# Designing a minibinder against Prp

The target is the ribosomal-processing cysteine protease Prp.

Target sequence: MTSAKLTSKRDEQGKITYALDIKEHADESHVCFAISTLVHTVSDMVERLESSIDINPGDVVISFTSHPDNVNEMIYARIIYTFACKMLTILEEGYPKNIKVIMP

Starting binder sequence: SLFALDDDDDDDDASYALYFIIDLFLKVFRSLFASEEFKELVELKKDKGSVIEILIKLFKGAISSKSFKKFLKNGKPGKFFSFS

Backbone model:
Amino acid sequence: MTSAKLTSKRDEQGKITYALDIKEHADESHVCFAISTLVHTVSDMVERLESSIDINPGDVVISFTSHPDNVNEMIYARIIYTFACKMLTILEEGYPKNIKVIMP
Amino acid sequence: SLFALDDDDDDDDASYALYFIIDLFLKVFRSLFASEEFKELVELKKDKGSVIEILIKLFKGAISSKSFKKFLKNGKPGKFFSFS
Repeated sequence: MTSAKLTSKRDEQGKITYALDIKEHADESHVCFAISTLVHTVSDMVERLESSIDINPGDVVISFTSHPDNVNEMIYARIIYTFACKMLTILEEGYPKNIKVIMP
Repeated sequence: SLFALDDDDDDDDASYALYFIIDLFLKVFRSLFASEEFKELVELKKDKGSVIEILIKLFKGAISSKSFKKFLKNGKPGKFFSFS
């Protein structure tokens, strides 16, 4: 079963750090395909931000940060994070035995 | 190989995978456009078109990735071993 944890945290300066933490391999091919697609796309798009990308078999940690002084950066990062949240939630709804989504 | 749960089964897997991801993206976009997050972003930018443009980049990035293209051409979901 895949575990996907999504977090966002605002600091005192108004910076927002988003994180995707995806553990365990998927034992369902549709879930596996969708997660790989999402991870690849998010990784490519957040590369131009302040980010950390650590992709290993069964262990994906991606974090990226937006600065409050840059409205375009804020919108860009938030859309990517929101898209990831929606996709993973819809996957969990369709495949509840194969993926668990955690948004603390 | 990018995936390692099961080996190939059917010749129709590529078509099925394409329908699956398109349907998934449509559901995600529908959910996003109805969301408070989207309304907030449109208000912040005061330009709905710019927000939609970023979403189109997400979709284009997904279907343009080497991993996605290789998966479609092989016609099989494959086994899941890595995200590379």

Every structure and outcome here is a computed prediction, and none has been tested in the laboratory.

## The binder's N-terminus and central helices

What does Phe3Leu + Leu5Asn do to the starting binder, the first template?

Predicted binding is essentially unchanged, and the template stays. Both positions lie at the start of helix 1 and make no lasting contact with the target before or after mutation.

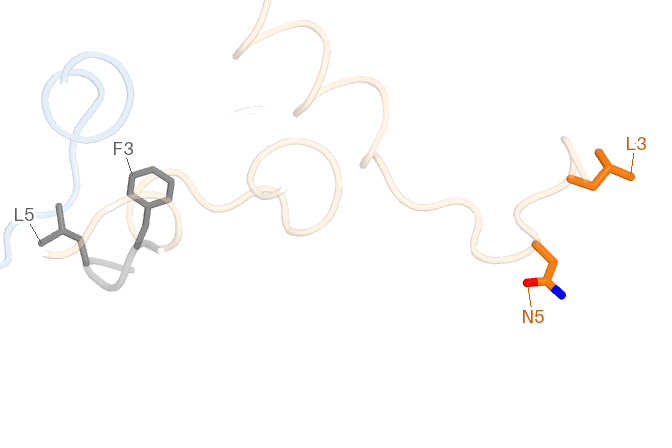
Phe3Leu + Leu5Asn, with the old binder overlaid on the new pose: old side chains are gray, new ones orange, and target residues, blue in other close-ups, are too distant to appear. In every panel, a dashed line is a polar contact in that particular model; the text goes by what most predictions agree on, which may be fewer bonds.

How does Ile54Trp + Lys57Ile in helix 3 fare?

Predicted affinity is similar, so neither mutation is kept. Trp54 retains target Tyr76 but trades Ile79 for Asn72 and Ile75. Ile57 removes a positive charge near target Arg48, yet only grazes Met45.

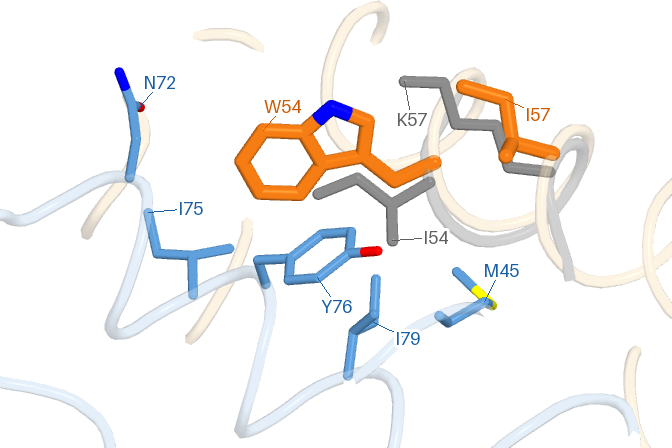
Ile54Trp + Lys57Ile beside target Met45, Asn72, Ile75, Tyr76 and Ile79.

What follows from Phe20Asn + Leu41Glu, in helices 1 and 2?

Predicted binding is greatly reduced, and the pair is discarded. Phe20 had rested against target His30, Phe33, Ala34 and Tyr95, and Leu41 against target Ile75, Arg78 and Ile79. Losing these largely hydrophobic contacts may be responsible, but the mutant cannot be placed reliably on the target.

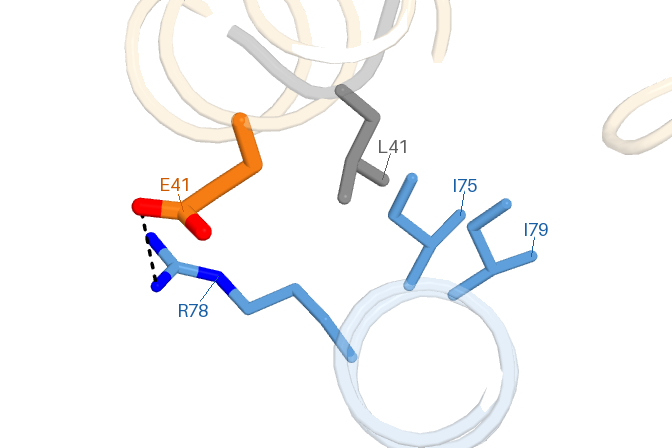
Leu41Glu with target Ile75, Arg78 and Ile79.

And from Leu41Ser + Lys57Glu?

Predicted binding is greatly improved, and this becomes the template. Glu57 replaces a like-charge pairing with a salt bridge to target Arg48 and also leans on Met45. The smaller Ser41 keeps only target Ile75, while binder Glu37 gains target Arg78. The bridge is a plausible cause, since simply removing the charge brought no gain in round 2, but neither mutation is tested alone.

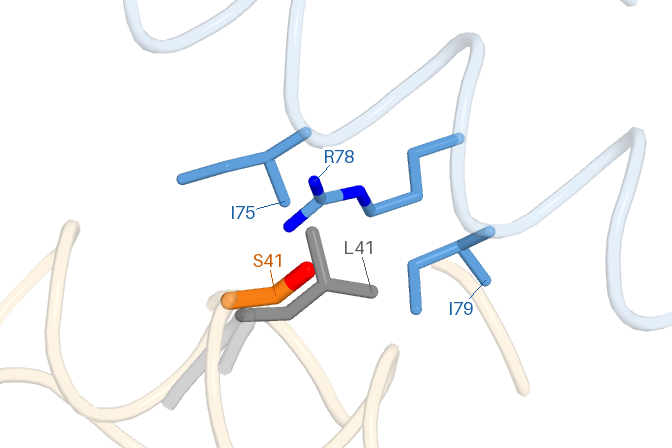
Leu41Ser with target Ile75, Arg78 and Ile79.

What is the effect of Val51Ile + Ser67Trp, in helices 3 and 4?

Predicted affinity holds level, leaving the template as it is. Ile51 meets target Ile79 just as valine did, and Trp67 settles against target His40. Contacts gained around target Phe33 may be offset by others lost at Ile79, Phe83 and Ile90.

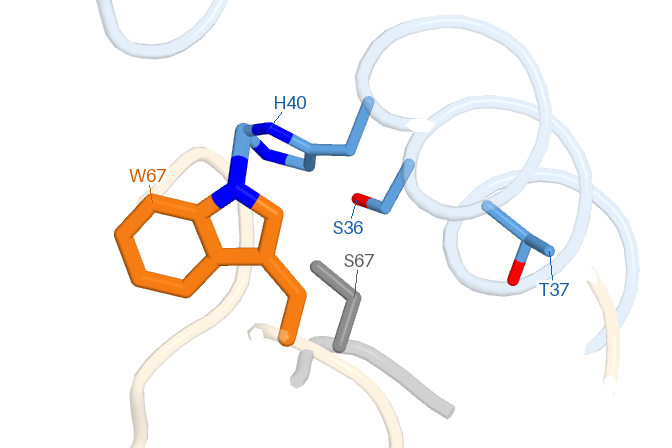
Ser67Trp near target Ser36, Thr37 and His40.

How does the binder respond to Ile21Leu + Leu44Glu?

It is expected to be a stronger binder, and both mutations enter the template. Leu21 in helix 1 preserves the contact with target Phe33. In helix 2, Glu44 gives up target Val71 and Ile75 for a salt bridge to Arg78, which also gains a hydrogen bond from binder Ser41. These polar partners for the arginine probably contribute.

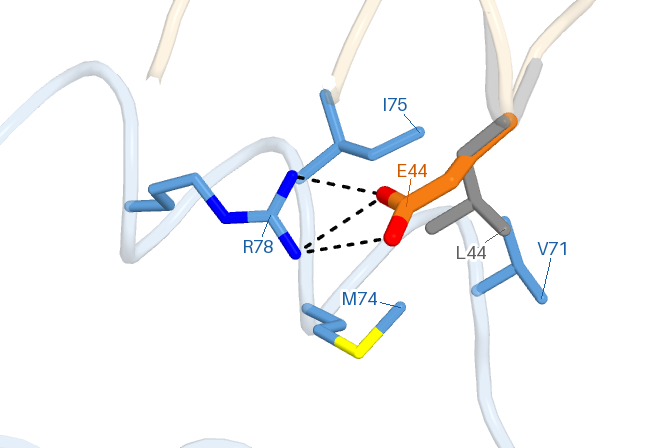
Leu44Glu among target Val71, Met74, Ile75 and Arg78.

## Helix 2, its neighbors and the C-terminal loop

What happens with Glu37Lys + Ser41Asp + Glu44Lys + Phe80Lys?

Predicted affinity is much lower, so the set is dropped. Lys37 and Lys44 lose the glutamates' contacts with target Arg78, although Asp41 forms a salt bridge to it. In the loop, Lys80 merely brushes target Asp27. Placing positive charges near the arginine is a likely liability.

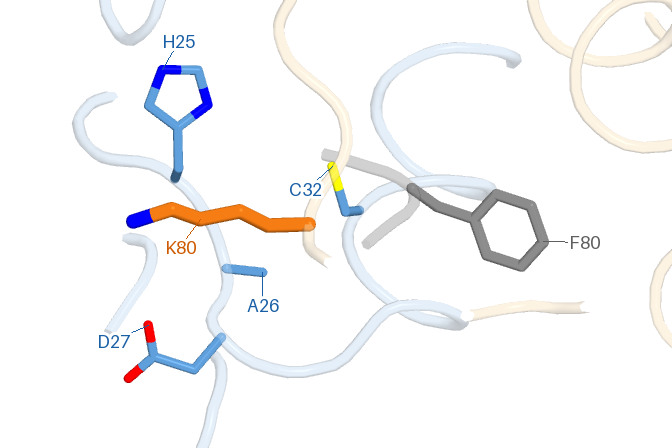
Phe80Lys near target His25, Ala26, Asp27 and Cys32, with the old binder overlaid.

Where does Ser82Asp + Phe83Leu leave the binder?

Predicted binding is about the same, and the template stands. The binder's Phe83 had lain against target Ser36, which both new loop residues only skim. That contact seems to matter little.

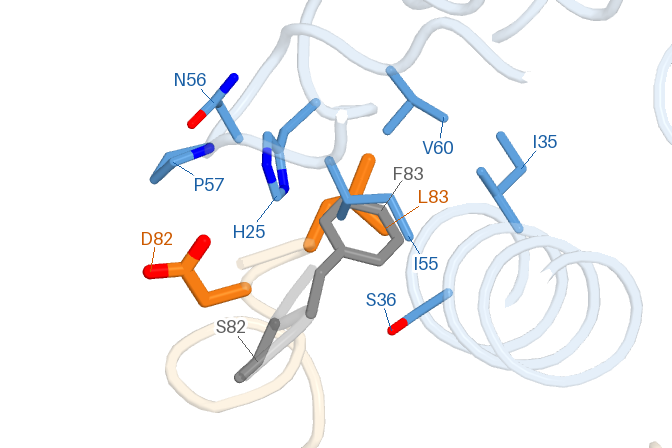
Ser82Asp + Phe83Leu near target residues including His25, Ile35, Ser36 and Ile55.

What comes of Leu32Phe + Gly61Asn + Phe80Leu + Phe81Val?

A weaker binder is expected, and none is retained. Phe32 in helix 1 keeps target Thr82 but exchanges Phe83 for Ile79, while Asn61 in helix 3 reaches target Thr41 and Met45. In the loop, Leu80 picks up target Ile35 as Val81 loses it. The contacts single out no cause.

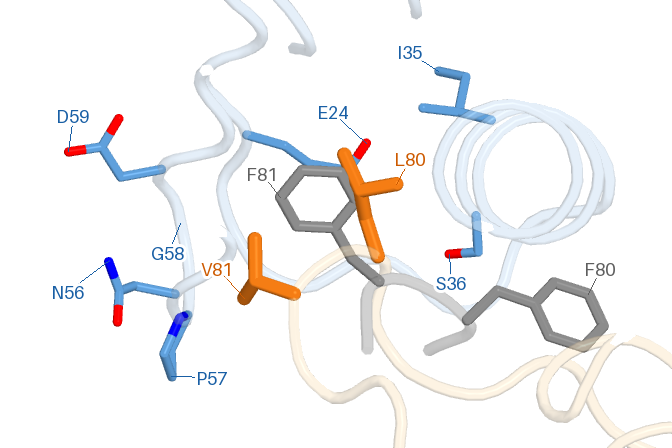
Phe80Leu + Phe81Val near target Glu24, Ile35, Ser36 and Asn56 through Asp59, with the old binder overlaid.

How does Phe20Lys + Ile54Met compare with the template?

Its predicted affinity is lower, so it is set aside. Lys20 loses the ring's contacts with target His30 and Phe33 and hardly reaches Tyr95, while Met54 lets go of target Ile79. Together with round 3, this suggests that position 20 prefers a hydrophobic side chain, though both rounds include a second mutation.

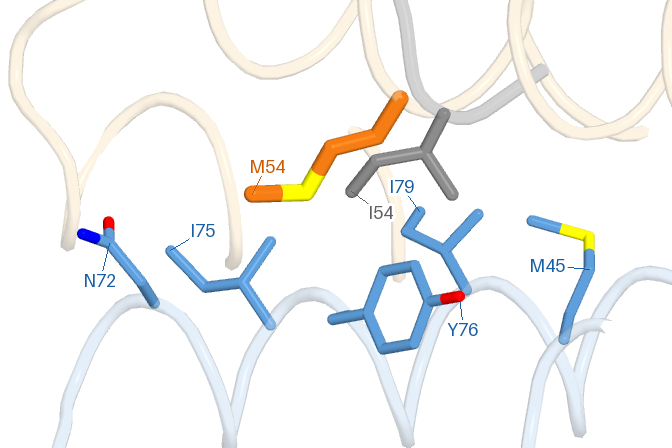
Ile54Met beside target Met45, Asn72, Ile75, Tyr76 and Ile79.

What about Ser67Ala + Phe80Asp?

The round leaves predicted binding unchanged, and the template too. Ala67 still touches target Ser36 but cannot make serine's hydrogen bond. Asp80 loses the faint contacts of phenylalanine with target Cys32 and Ser36. Neither original side chain appears essential.

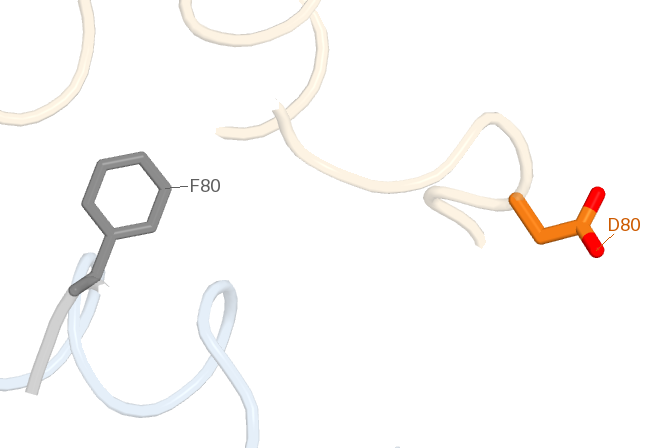
Phe80Asp, with the old binder overlaid and no target residue near enough to draw.

What does Ser41Ala + Phe81Tyr bring?

Predicted binding is reduced, and the pair is not adopted. Ala41 keeps target Ile75 and Ile79 but lacks the hydroxyl that bonded to Arg78. Tyr81 touches only target Pro57, where phenylalanine had reached His25, Ile35 and Gly58. Either loss could account for the result.

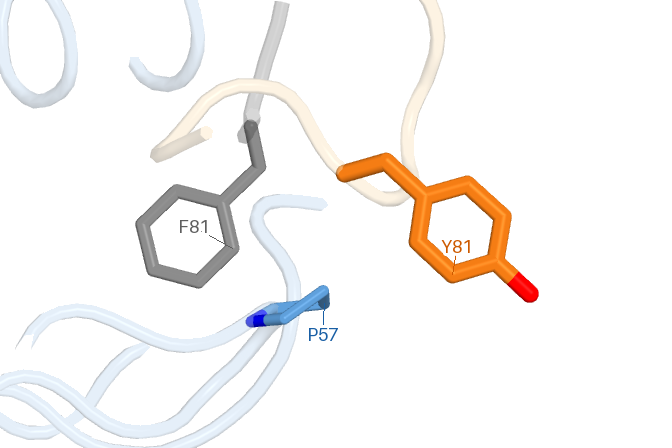
Phe81Tyr beside target Pro57, with the old binder overlaid.

## Helices 1 and 3, with the loop

How does Leu32Glu + Glu57Tyr turn out?

This is expected to be a far weaker binder, and it is rejected. Tyr57 forfeits the salt bridge to target Arg48. Glu32 forms hydrogen bonds to target Thr82 and the backbone of Phe83, but these may not repay the cost of putting a charge where leucine made nonpolar contact.

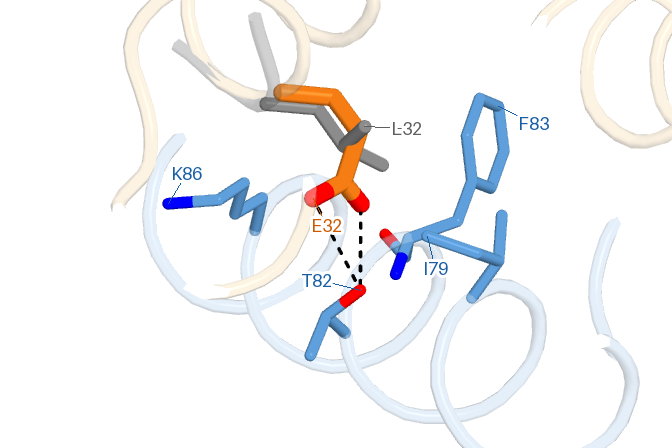
Leu32Glu among target Ile79, Thr82, Phe83 and Lys86.

What results from Ala17Tyr + Val28Ala, both in helix 1?

Predicted affinity is higher, making this the template. Where alanine scarcely reached target Phe33, Tyr17 lies against Ser29, His30 and Phe33 and hydrogen-bonds to Ser29. Ala28 keeps target Phe83, Lys86 and Met87 but loses Ile90. The added aromatic surface is the likelier explanation, although its effect is not isolated.

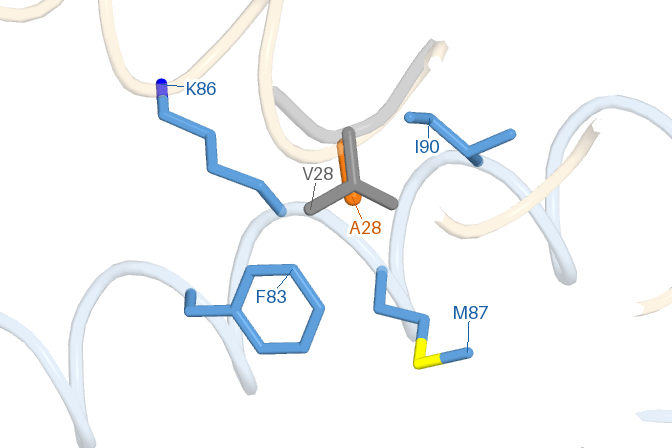
Val28Ala facing target Phe83, Lys86, Met87 and Ile90.

What is the outcome of Tyr16Asp + Leu58Ile + Phe81Tyr + Ser84Asn?

Predicted binding is improved, and all four join the template. Asp16 adds a hydrogen bond to target His30, Ile58 preserves leucine's contacts with target Met45 and Phe83, and Asn84 stays clear of the interface. Formerly a loose contact, position 81 now hydrogen-bonds to target Thr2 and the Glu24 backbone while resting on Ile35, Ser36 and Gly58. The same tyrosine made neither bond in round 12, so its value seems to depend on context.

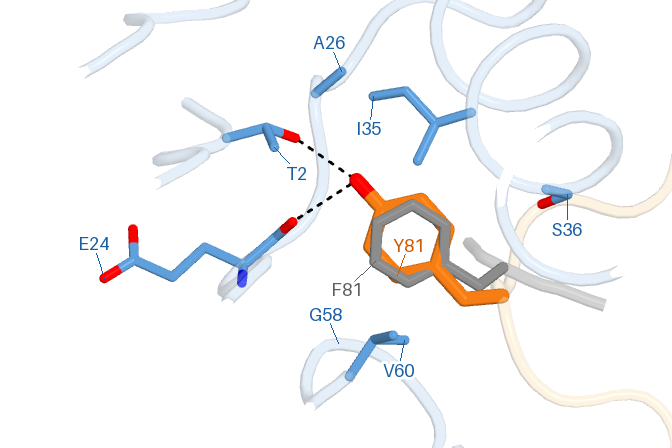
Phe81Tyr among target residues including Thr2, Glu24, Ile35, Ser36 and Gly58.

How does Ile58Glu + Tyr81Gln affect the design?

Predicted affinity is far lower, so the template is retained. Glu58 gains a salt bridge to target Arg48 and a hydrogen bond to Tyr76, but abandons Met45 and Phe83. Gln81 loses the tyrosine's hydrogen bonds and close fit. The new polar contacts apparently cannot make up for these losses.

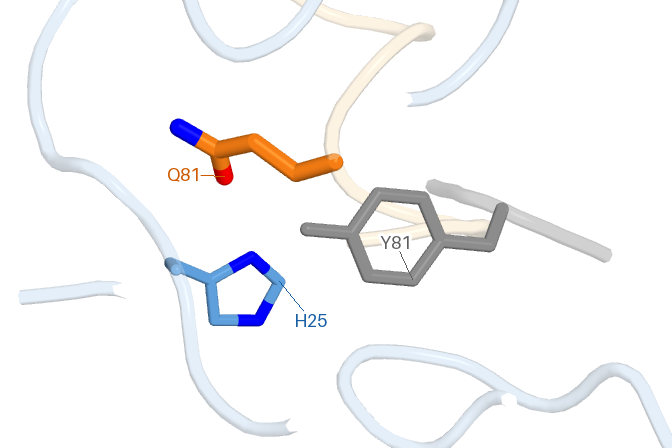
Tyr81Gln near target His25, with the old binder overlaid.

## The whole interface

The best design comes from round 15, also carries the mutations of rounds 4, 6 and 14, and is expected to be a much stronger binder than the starting one.

Final sequence: SLFALDDDDDDDDASDYLYFLIDLFLKAFRSLFASEEFKESVEEKKDKGSVIEILIEIFKGAISSKSFKKFLKNGKPGKFYSFN

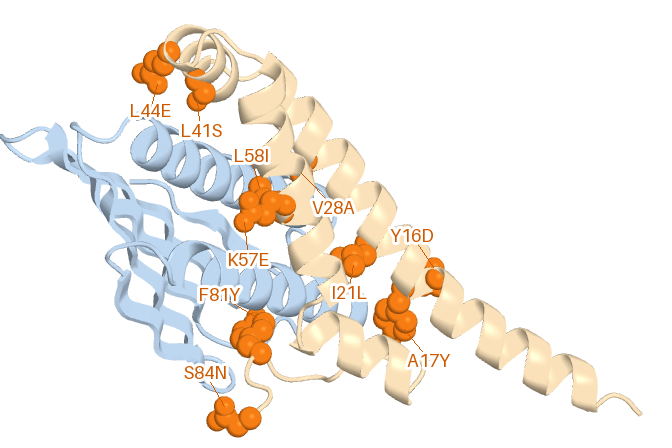
The final complex, with the target pale blue, the binder pale orange and side chains that differ from the start as orange spheres.

The predictions favor a hydrophobic center. Binder Phe20, Leu24, Phe25, Phe29 and Leu32 cover the target surface around Phe83, Met87 and Leu91, and a small alanine suffices at binder position 28. Binder Tyr17 and Leu21 meet target Phe33, while Ile54 and Ile58 supply nonpolar partners for target Ile79 and Met45.

Around that center, they favor acidic and hydrogen-bonding partners for the target's arginines: binder Glu57 for Arg48, and binder Glu37, Ser41 and Glu44 for Arg78. In the loop, Tyr81 appears useful when it can reach target Thr2 and Glu24.

Judging from mutations made in combination, the predictions disfavor lysines near target Arg78 and polar or charged residues at binder positions 20, 32 and 58, even when these offer a new hydrogen bond or salt bridge.